# Fitting an antibody to DCN1, substitution by substitution

A leucine sits on a loop of DCN1, its oily side chain flanked in the sequence by a serine and a glutamate. The antibody Fv followed here reaches it with both its heavy chain (HC) and its light chain (LC). The target's full name is Defective in cullin neddylation protein 1, and this version comes from *Yarrowia lipolytica*.

Target sequence: MVRSDWRAQEIRRVMTFTGSKEKTARDALEKFDWNVEVAIDHILNTPQVDLSGASKVFDKYRNADSDEIDLDGTIQYITDLGLSLEEPTVLAVAMTAGSPSVGTFTRKPFVEGWAAIGGDTLPAQQKLCRSFAESMTSLNADFQKIYKFTYGFLLQEGQRVLPQETAVDYWRLLLTGKYEHLDKWLSFVTEKYKRNISRDAWNMLYEFMLFQAKDPSLESYDEDGAWPSVIDEYVEFLKE

Starting antibody: VH: QVQLQQSGPRLVRPSQTLSLTCAISGDSVSSNSAAWSWIRQSPSRGLEWLGRTYYRSKWYNDYAVSVKSRITVNPDTSRNQFTLQLNSVTPEDTALYYCARGPMITMGGIYFDYWGQGTLVTVSS VL: QSALTQPASVSGSPGQSITISCTGTSSDVGGYNYVSWYQQHPDKAPKVLLYEVSNRPSGVSSRFSGSKSGNTASLTISGLQAEDQADYHCSSYTSSSTYVFGGGTKLTVL

Structure prediction before any mutation:
Amino acid sequence: MVRSDWRAQEIRRVMTFTGSKEKTARDALEKFDWNVEVAIDHILNTPQVDLSGASKVFDKYRNADSDEIDLDGTIQYITDLGLSLEEPTVLAVAMTAGSPSVGTFTRKPFVEGWAAIGGDTLPAQQKLCRSFAESMTSLNADFQKIYKFTYGFLLQEGQRVLPQETAVDYWRLLLTGKYEHLDKWLSFVTEKYKRNISRDAWNMLYEFMLFQAKDPSLESYDEDGAWPSVIDEYVEFLKE
Amino acid sequence: QVQLQQSGPRLVRPSQTLSLTCAISGDSVSSNSAAWSWIRQSPSRGLEWLGRTYYRSKWYNDYAVSVKSRITVNPDTSRNQFTLQLNSVTPEDTALYYCARGPMITMGGIYFDYWGQGTLVTVSS
Amino acid sequence: QSALTQPASVSGSPGQSITISCTGTSSDVGGYNYVSWYQQHPDKAPKVLLYEVSNRPSGVSSRFSGSKSGNTASLTISGLQAEDQADYHCSSYTSSSTYVFGGGTKLTVL
Repeated sequence: MVRSDWRAQEIRRVMTFTGSKEKTARDALEKFDWNVEVAIDHILNTPQVDLSGASKVFDKYRNADSDEIDLDGTIQYITDLGLSLEEPTVLAVAMTAGSPSVGTFTRKPFVEGWAAIGGDTLPAQQKLCRSFAESMTSLNADFQKIYKFTYGFLLQEGQRVLPQETAVDYWRLLLTGKYEHLDKWLSFVTEKYKRNISRDAWNMLYEFMLFQAKDPSLESYDEDGAWPSVIDEYVEFLKE
Repeated sequence: QVQLQQSGPRLVRPSQTLSLTCAISGDSVSSNSAAWSWIRQSPSRGLEWLGRTYYRSKWYNDYAVSVKSRITVNPDTSRNQFTLQLNSVTPEDTALYYCARGPMITMGGIYFDYWGQGTLVTVSS
Repeated sequence: QSALTQPASVSGSPGQSITISCTGTSSDVGGYNYVSWYQQHPDKAPKVLLYEVSNRPSGVSSRFSGSKSGNTASLTISGLQAEDQADYHCSSYTSSSTYVFGGGTKLTVL
């Protein structure tokens, strides 16, 4: 298998120098007669996914001085997507475009995130936003991804926990009309718990909402189970 | 309860720098749920937004075009306050100056829910 | 810079409804849905009544409502009361990344 060994080694060399996948490396080598240096040069100078469309959208909204979409650019962008700044669909946009924080987009995550799902133009992004809004009407796996994303999105640099006030605002935004007992949960958090919110507490509320939907009386709730203490305290609050 | 308390001199000479401070209680100047603005009011121009500062992974500023060359708005996280500096003032800068909070629940910060008490600043020889 | 145009004054009797207009351009009121309204009593700071054209913050009476058509936003006060006597300001976000205010309207309750 001498020819097979040489080809495999050349593929690995291209993958090592470029960071490309095996198929990309092999296709380039086959195109350029297994000239490793030419294949490497081609890969490094050729985008693997066409990013030009999403990049043009980014350019429309960026701050000319920073090459970022700042708060003002975000306001204009969300308006042009046909969204209200106060609707939960904005969080799906933030997740898709890899926004690092409220009111900010950076080029690479924005362009790559939209390009990956066919958001190559503003009209295409508008159409995708309608699909996001539909997927956010119920507690499902796609909505859970957006819900979990939101915690890290809101967390400031150096913070290990989310301020309670921020968590309460975003629970109202995300869960109104989706969790029957939302008012009870918010009352518990503000009146009894009175602590800032850990990522585990945030994430496990979603799992508890799914559990409670299947067992509304909480008959099968196990206080010795894997629930965090905040959920145990909440279940006690519900029994009062 | 959020409260904004203003301080600073009420008389400034032409060509000098106007400097005002807004101390915040019940919230943090570095909150990711708010932006912090200066707004002024005069009989001839009414309310006029001047600029803001806010924190989103780093500090940002936005300034009204009319004052952009002369204004600086700075946070002070250690004292939980923010300041207005307006350089090269003229009598046309005479106004009642307010600091204000703009809530940013998602991408907002485009209205002002809490205001300081106001500081009347006169620019006169 | 575009200032928003408001009537200098309006008046009404208790129990009536009144409307205050706020006219801008396609670069502000017409181009965005980010109009807000503020009430200001003498010697007091402004207080927000409405944001995003028609949304009321918690604690604001439902007698205050807002709408927008084209480049004109409107504040309507129904069931006029004596304590509604104040100055009213509109504001809008602009395409130049700034905020603009109207000149203000003095409401007199007869």

Every structure and change in binding here is computed, not measured. Numbering runs sequentially along each chain, without an antibody numbering scheme, and residues with no HC or LC label belong to the target.

That leucine is Leu85. At the start, HC Thr106 in the CDR-H3 loop hydrogen bonds to its backbone, while HC Met107 lies against it and against Thr74, Val90 and Val102. LC tyrosines cover the helix carrying Asp72, Ile75 and Thr79.

## Step 1: Arginines in CDR-H2

HC Arg52 to Ile and HC Arg56 to Trp are tried together. The design is predicted to bind far worse than the start, which remains the running best.

Beforehand, HC Arg52 grazes Leu71 and Asp72, and HC Arg56 rests on Val102. The variant has no reliable placement, so its contacts cannot be read. Losing positive charge beside an acidic surface may hurt, as may the bulk of tryptophan.

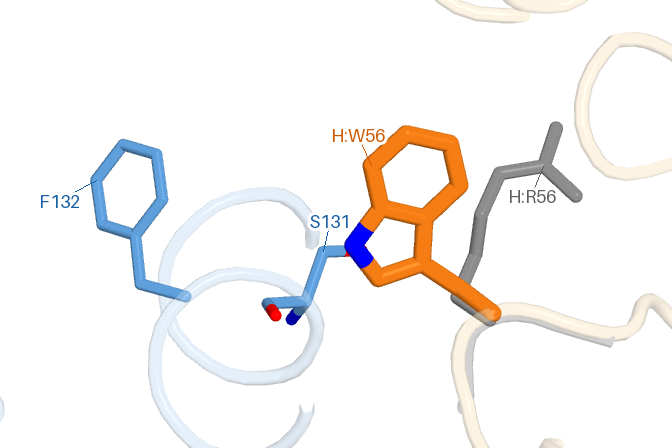
HC Arg56 to Trp near Ser131 and Phe132, with the old binder laid onto the new pose, the old side chain gray, the new one orange and target residues blue. The close-ups each come from a single predicted structure, whose polar contacts are dashed; the text counts only contacts that most of the models share.

## Step 2: A tyrosine on each chain

With HC Tyr60 to His in CDR-H2 and LC Tyr32 to Leu in CDR-L1, the antibody is predicted to bind worse. Neither substitution is kept.

HC Tyr60 only brushes Thr104, whereas LC Tyr32 lies against Gln76 and Thr79. Leucine may cover that polar stretch of helix less well than a broad ring does, but the new pose is too uncertain to tell.

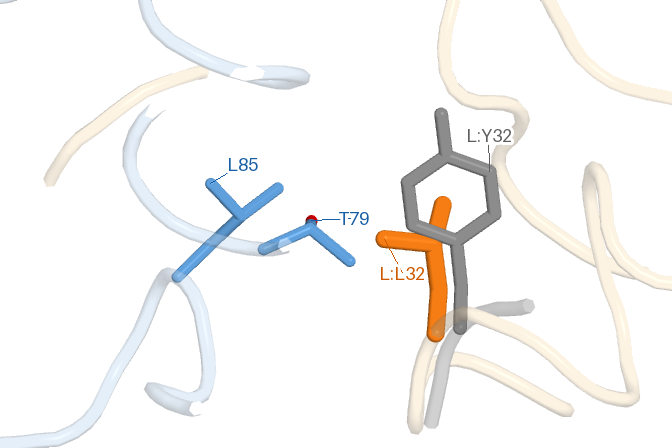
LC Tyr32 to Leu beside Thr79 and Leu85, with the old binder overlaid on the new pose.

## Step 3: The tip of CDR-H3

HC Thr106 to Ala is paired with HC Met107 to Phe. This design is predicted to bind better and becomes the running best.

Alanine gives up threonine's bond to the Leu85 backbone and its packing against Tyr170 and Leu173. Its own backbone now bonds to Tyr170, taking over from HC Ile105. HC Phe107 leaves Thr74 and Val102, stays against Leu85 and Val90, and forms a backbone-to-backbone hydrogen bond with Leu85. The gain may reflect a reseated loop tip, and neither substitution can be credited alone.

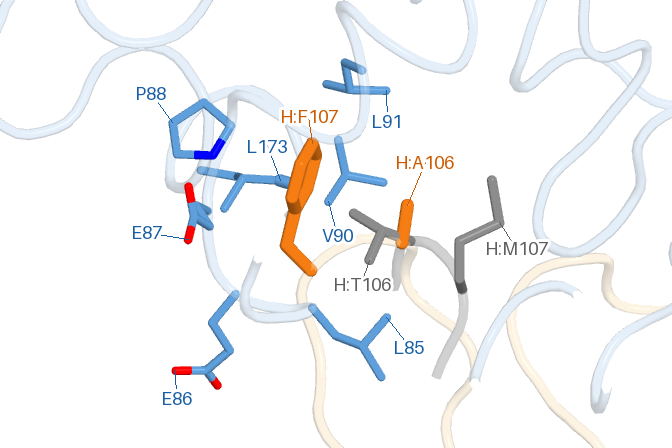
HC Met107 to Phe and HC Thr106 to Ala near Leu85, Val90 and Leu173, with the old binder overlaid on the new pose.

## Step 4: Threonines and a lysine

Next come HC Ser33 to Thr in CDR-H1, HC Ala106 to Thr, and LC Asn55 to Lys in CDR-L2. Predicted binding is about the same, so the step 3 design stays.

HC Thr33 reaches Thr166, Asp169 and Tyr170, where serine had no lasting contact. HC Thr106 swaps the Tyr170 bond for one to the Leu85 backbone. LC Lys55 turns a glancing contact with Glu86 into a salt bridge and bonds to Ser84. However, the antibody shifts, and HC Tyr54 and HC Met104 leave Leu71, which may cancel the gains.

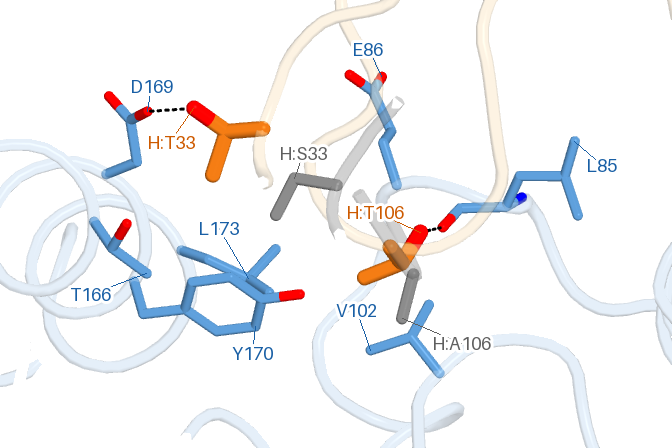
HC Ala106 to Thr and HC Ser33 to Thr, with Leu85, Thr166, Asp169 and Tyr170.

## Step 5: Aromatic rings and an arginine

This step combines HC Arg52 to Asn, HC Phe107 to Ile, LC Tyr34 to Gln in CDR-L1, and LC Tyr93 to His in CDR-L3. It is predicted to bind about as well as the running best and is set aside.

HC Ile107 keeps phenylalanine's contacts and adds Thr74, suggesting that this hydrophobic spot does not require a ring. LC Gln34 holds Leu85 but loses Ile75 and Thr79, while LC His93 holds Ile75 but loses the Asp72 backbone bond. HC Asn52 makes no lasting contact. The pose shifts too, and new contacts such as HC Ser57 with Gln156 may compensate.

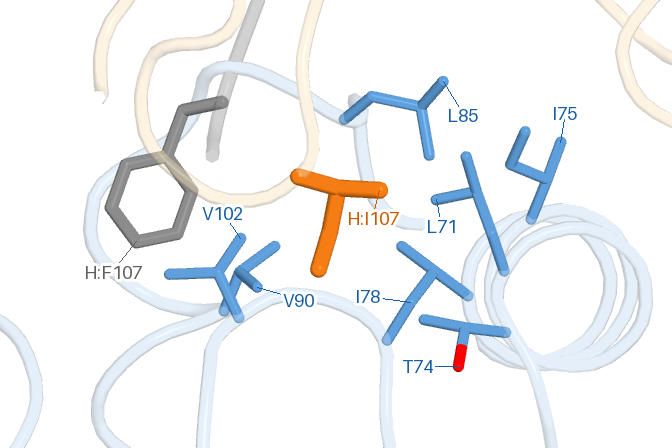
HC Phe107 to Ile among Thr74, Leu85 and Val90, with the old binder overlaid on the new pose.

## Step 6: Across both chains

HC Asn32 to Ser, HC Phe107 to Asn and HC Ile110 to Val join LC Asn55 to His and LC Tyr93 to Asn. The result is predicted to bind far worse and is dropped.

In the running best, HC Asn32 in CDR-H1 bonds to the Leu154 backbone, while HC Phe107, HC Ile110 and LC Tyr93 together cover Ile75, Leu85 and Val90. Small, polar asparagines plausibly suit that greasy patch poorly. No dependable pose emerges, though, so the cause stays open.

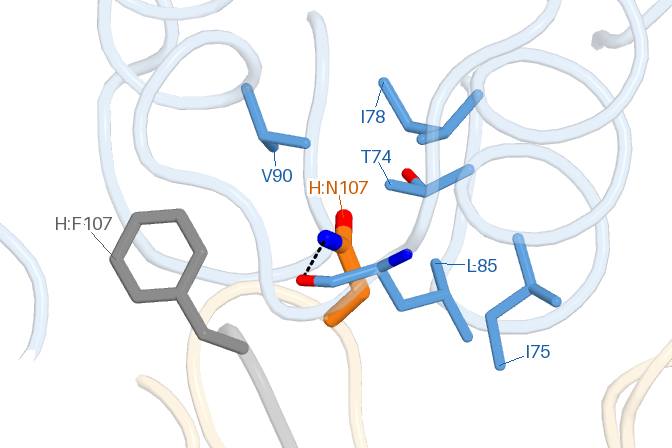
HC Phe107 to Asn near Ile75, Ile78, Leu85 and Val90, with the old binder overlaid on the new pose.

## Step 7: Along CDR-H3 and into CDR-L1

The substitutions are HC Gly102 to Leu, HC Pro103 to Gly, HC Ala106 to Thr, HC Phe107 to Met and LC Gly31 to Arg. The design is predicted to bind far better and takes over as the running best.

Where phenylalanine met Leu85 and Val90, HC Met107 nestles among Thr74, Ile78, Val90, Ala94, Phe105 and Phe153, and its backbone bonds to that of Gly103. HC Thr106 keeps the Tyr170 bond, regains the Leu85 backbone and presses against Val90 and Leu91.

Both residues were present at the start, so their setting probably matters. Moving a glycine and removing a rigid proline may let the loop feed the flexible methionine deeper into the pocket. The other new residues do little directly: HC Leu102 skims Leu71, HC Gly103 has no lasting contact, and LC Arg31 only grazes Thr79.

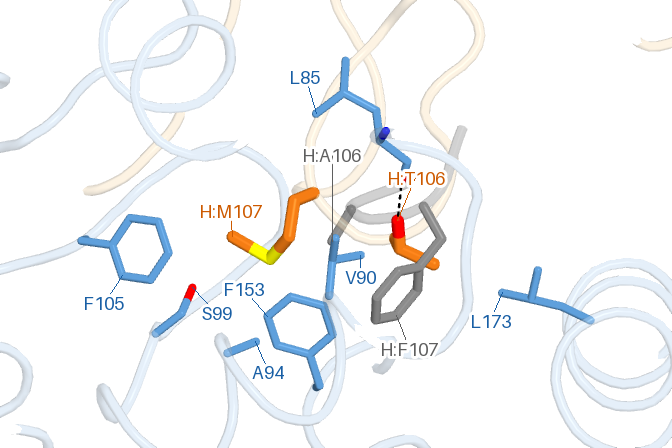
HC Phe107 to Met and HC Ala106 to Thr among Leu85, Val90, Ala94, Phe105 and Phe153, with the old binder overlaid on the new pose.

## Step 8: A glutamate in CDR-L2

On its own, LC Glu52 to Gln leaves predicted binding essentially unchanged and is not adopted.

The glutamate bonds to Ser84 but sits near Glu86, another negative charge. Neutral glutamine bonds to both. That looks like tidier chemistry, yet HC Asn32 loses its bonding to Gln156, perhaps offsetting any benefit.

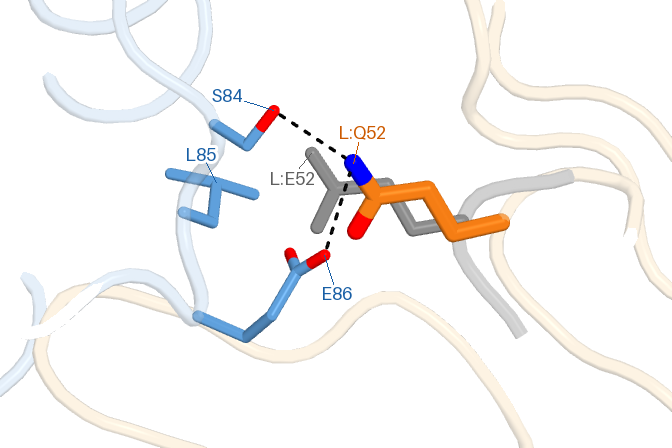
LC Glu52 to Gln beside Ser84, Leu85 and Glu86.

## Step 9: A framework charge

HC Asp62 to Lys reverses a charge in the framework. The antibody is predicted to bind about the same, and the step 7 design stays.

The aspartate lies near the like-charged Asp72. Lysine removes that pairing but hardly reaches Asp72 and forms no salt bridge, so the original repulsion probably costs little.

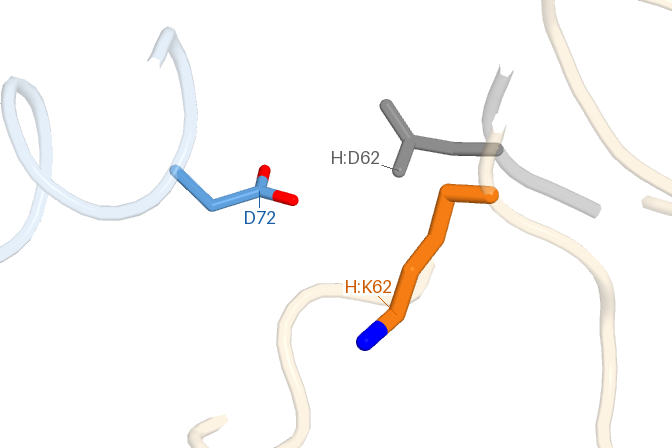
HC Asp62 to Lys near Asp72.

## Step 10: CDR-H1 and the framework

HC Ser33 to Tyr comes with the framework substitution HC Lys68 to Glu. Predicted binding hardly moves, and neither is carried forward.

Serine rests on Val102, whereas the longer tyrosine lies against Leu154, Gln156 and Thr166 and bonds to the Leu154 backbone. Its neighbor HC Asn32 loses contacts with Ser101, Leu155 and Gln156, so the loop seems to trade one grip for another. HC position 68 stays clear of the target either way.

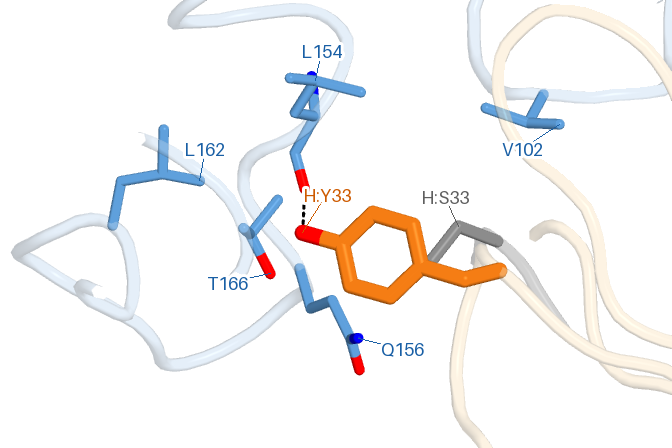
HC Ser33 to Tyr with Val102, Leu154, Gln156 and Thr166.

## Step 11: Framework charges and a histidine

HC Asp62 to Lys and HC Lys68 to Glu return, now with LC Ser36 to His in CDR-L1. This combination is predicted to bind slightly worse, leaving the running best in place.

HC Lys62 again just brushes Asp72, and the other positions have no lasting target contact before or after. Elsewhere, HC Ser33 and HC Arg56 slip off Val102, and HC Arg52 off Leu71. The direct contacts do not explain the small decline.

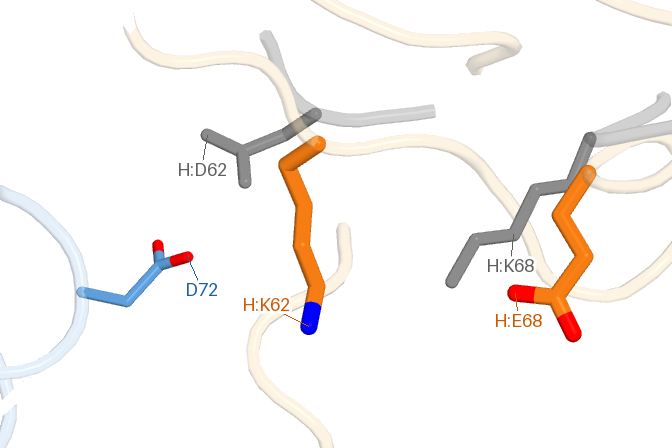
HC Asp62 to Lys and HC Lys68 to Glu, with Asp72.

## Step 12: Serines in CDR-H3

With HC Ile105 to Ser and HC Met107 to Ser, the design is predicted to bind worse and is discarded.

The isoleucine leaned on Glu86, and the methionine filled the pocket around Val90, Phe105 and Phe153. The antibody now adopts a different pose, with both serines merely grazing Pro123. Short, polar side chains probably cannot anchor the loop in this hydrophobic site.

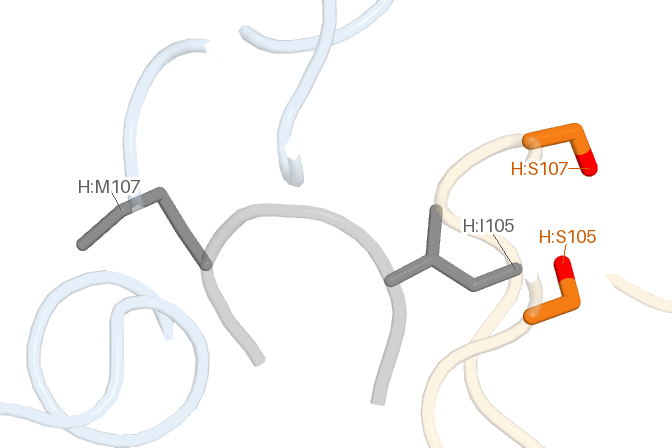
HC Met107 to Ser and HC Ile105 to Ser, with the old binder overlaid on the new pose and no target residue close enough to draw.

## Step 13: CDR-H1 and CDR-L1

HC Ser33 to Leu is combined with LC Tyr34 to Ser. The pair is predicted to bind better, making this the running best.

HC Leu33 keeps serine's contact with Val102, offering it a larger nonpolar surface. LC Ser34 gives up tyrosine's packing against Ile75 and Leu85 and its bond to Thr79. Meanwhile, LC Tyr32 picks up Ile75, and HC Asn32 trades bonding to Gln156 for the Leu154 backbone. The gain could come from the leucine or from these rearrangements, since neither substitution is tested alone.

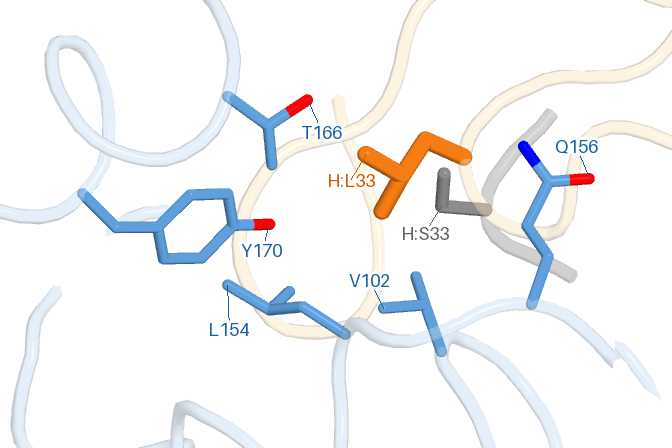
HC Ser33 to Leu with Val102, Leu154, Gln156 and Tyr170.

## Step 14: A lysine on each chain

HC Gly103 to Lys in CDR-H3 accompanies LC Asn55 to Lys. The design is predicted to bind about the same, and the running best stands.

Neither original residue has a lasting target contact. HC Lys103 now forms a salt bridge with Asp169, and LC Lys55 with Glu86. Such pairs may barely repay the cost of shedding water. HC Leu33 also leaves Val102, and HC Tyr55 leaves Glu157.

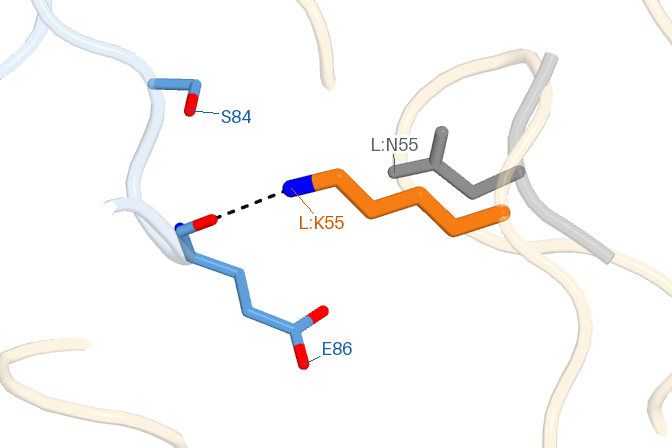
LC Asn55 to Lys beside Ser84 and Glu86.

## What DCN1 wants from a binder

The overall best is the step 13 design, predicted to bind far better than the start. Its net substitutions are HC Ser33 to Leu, HC Gly102 to Leu, HC Pro103 to Gly, LC Gly31 to Arg and LC Tyr34 to Ser.

Final antibody: VH: QVQLQQSGPRLVRPSQTLSLTCAISGDSVSSNLAAWSWIRQSPSRGLEWLGRTYYRSKWYNDYAVSVKSRITVNPDTSRNQFTLQLNSVTPEDTALYYCARLGMITMGGIYFDYWGQGTLVTVSS VL: QSALTQPASVSGSPGQSITISCTGTSSDVGRYNSVSWYQQHPDKAPKVLLYEVSNRPSGVSSRFSGSKSGNTASLTISGLQAEDQADYHCSSYTSSSTYVFGGGTKLTVL

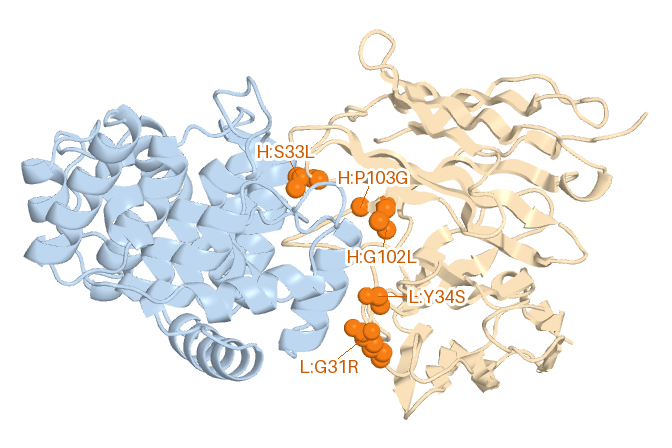
The whole final complex, with the target pale blue, the binder pale orange and side chains that differ from the start as orange spheres.

The predictions favor a hydrophobic side chain at HC position 107. Phenylalanine and isoleucine are accommodated, but the best design has methionine reaching Val90, Phe105 and Phe153 from a loop carrying HC Leu102 and HC Gly103. Next to it, a small residue fits, with HC Thr106 bonding to the Leu85 backbone and to Tyr170.

Around that anchor, the favored design sets nonpolar HC Leu33, HC Met104 and HC Ile110 against Val102, Leu71, Ile75 and Leu85. The rings of LC Tyr32 and LC Tyr93 cover the Ile75 helix, and HC Asn32 bonds to the backbone of Leu154 and Leu155. HC Arg52 and HC Arg56 are retained, while HC Lys58 and LC Arg31 pair with Glu68 and Asp80.

The predictions disfavor combinations that put small polar residues at HC position 107, replace both CDR-H2 arginines with hydrophobic residues, or change HC Tyr60 and LC Tyr32 together. Further salt bridges to Glu86 or Asp169 and framework charge swaps bring no predicted gain, so the fit of CDR-H3 into the hydrophobic pocket appears to deserve attention first.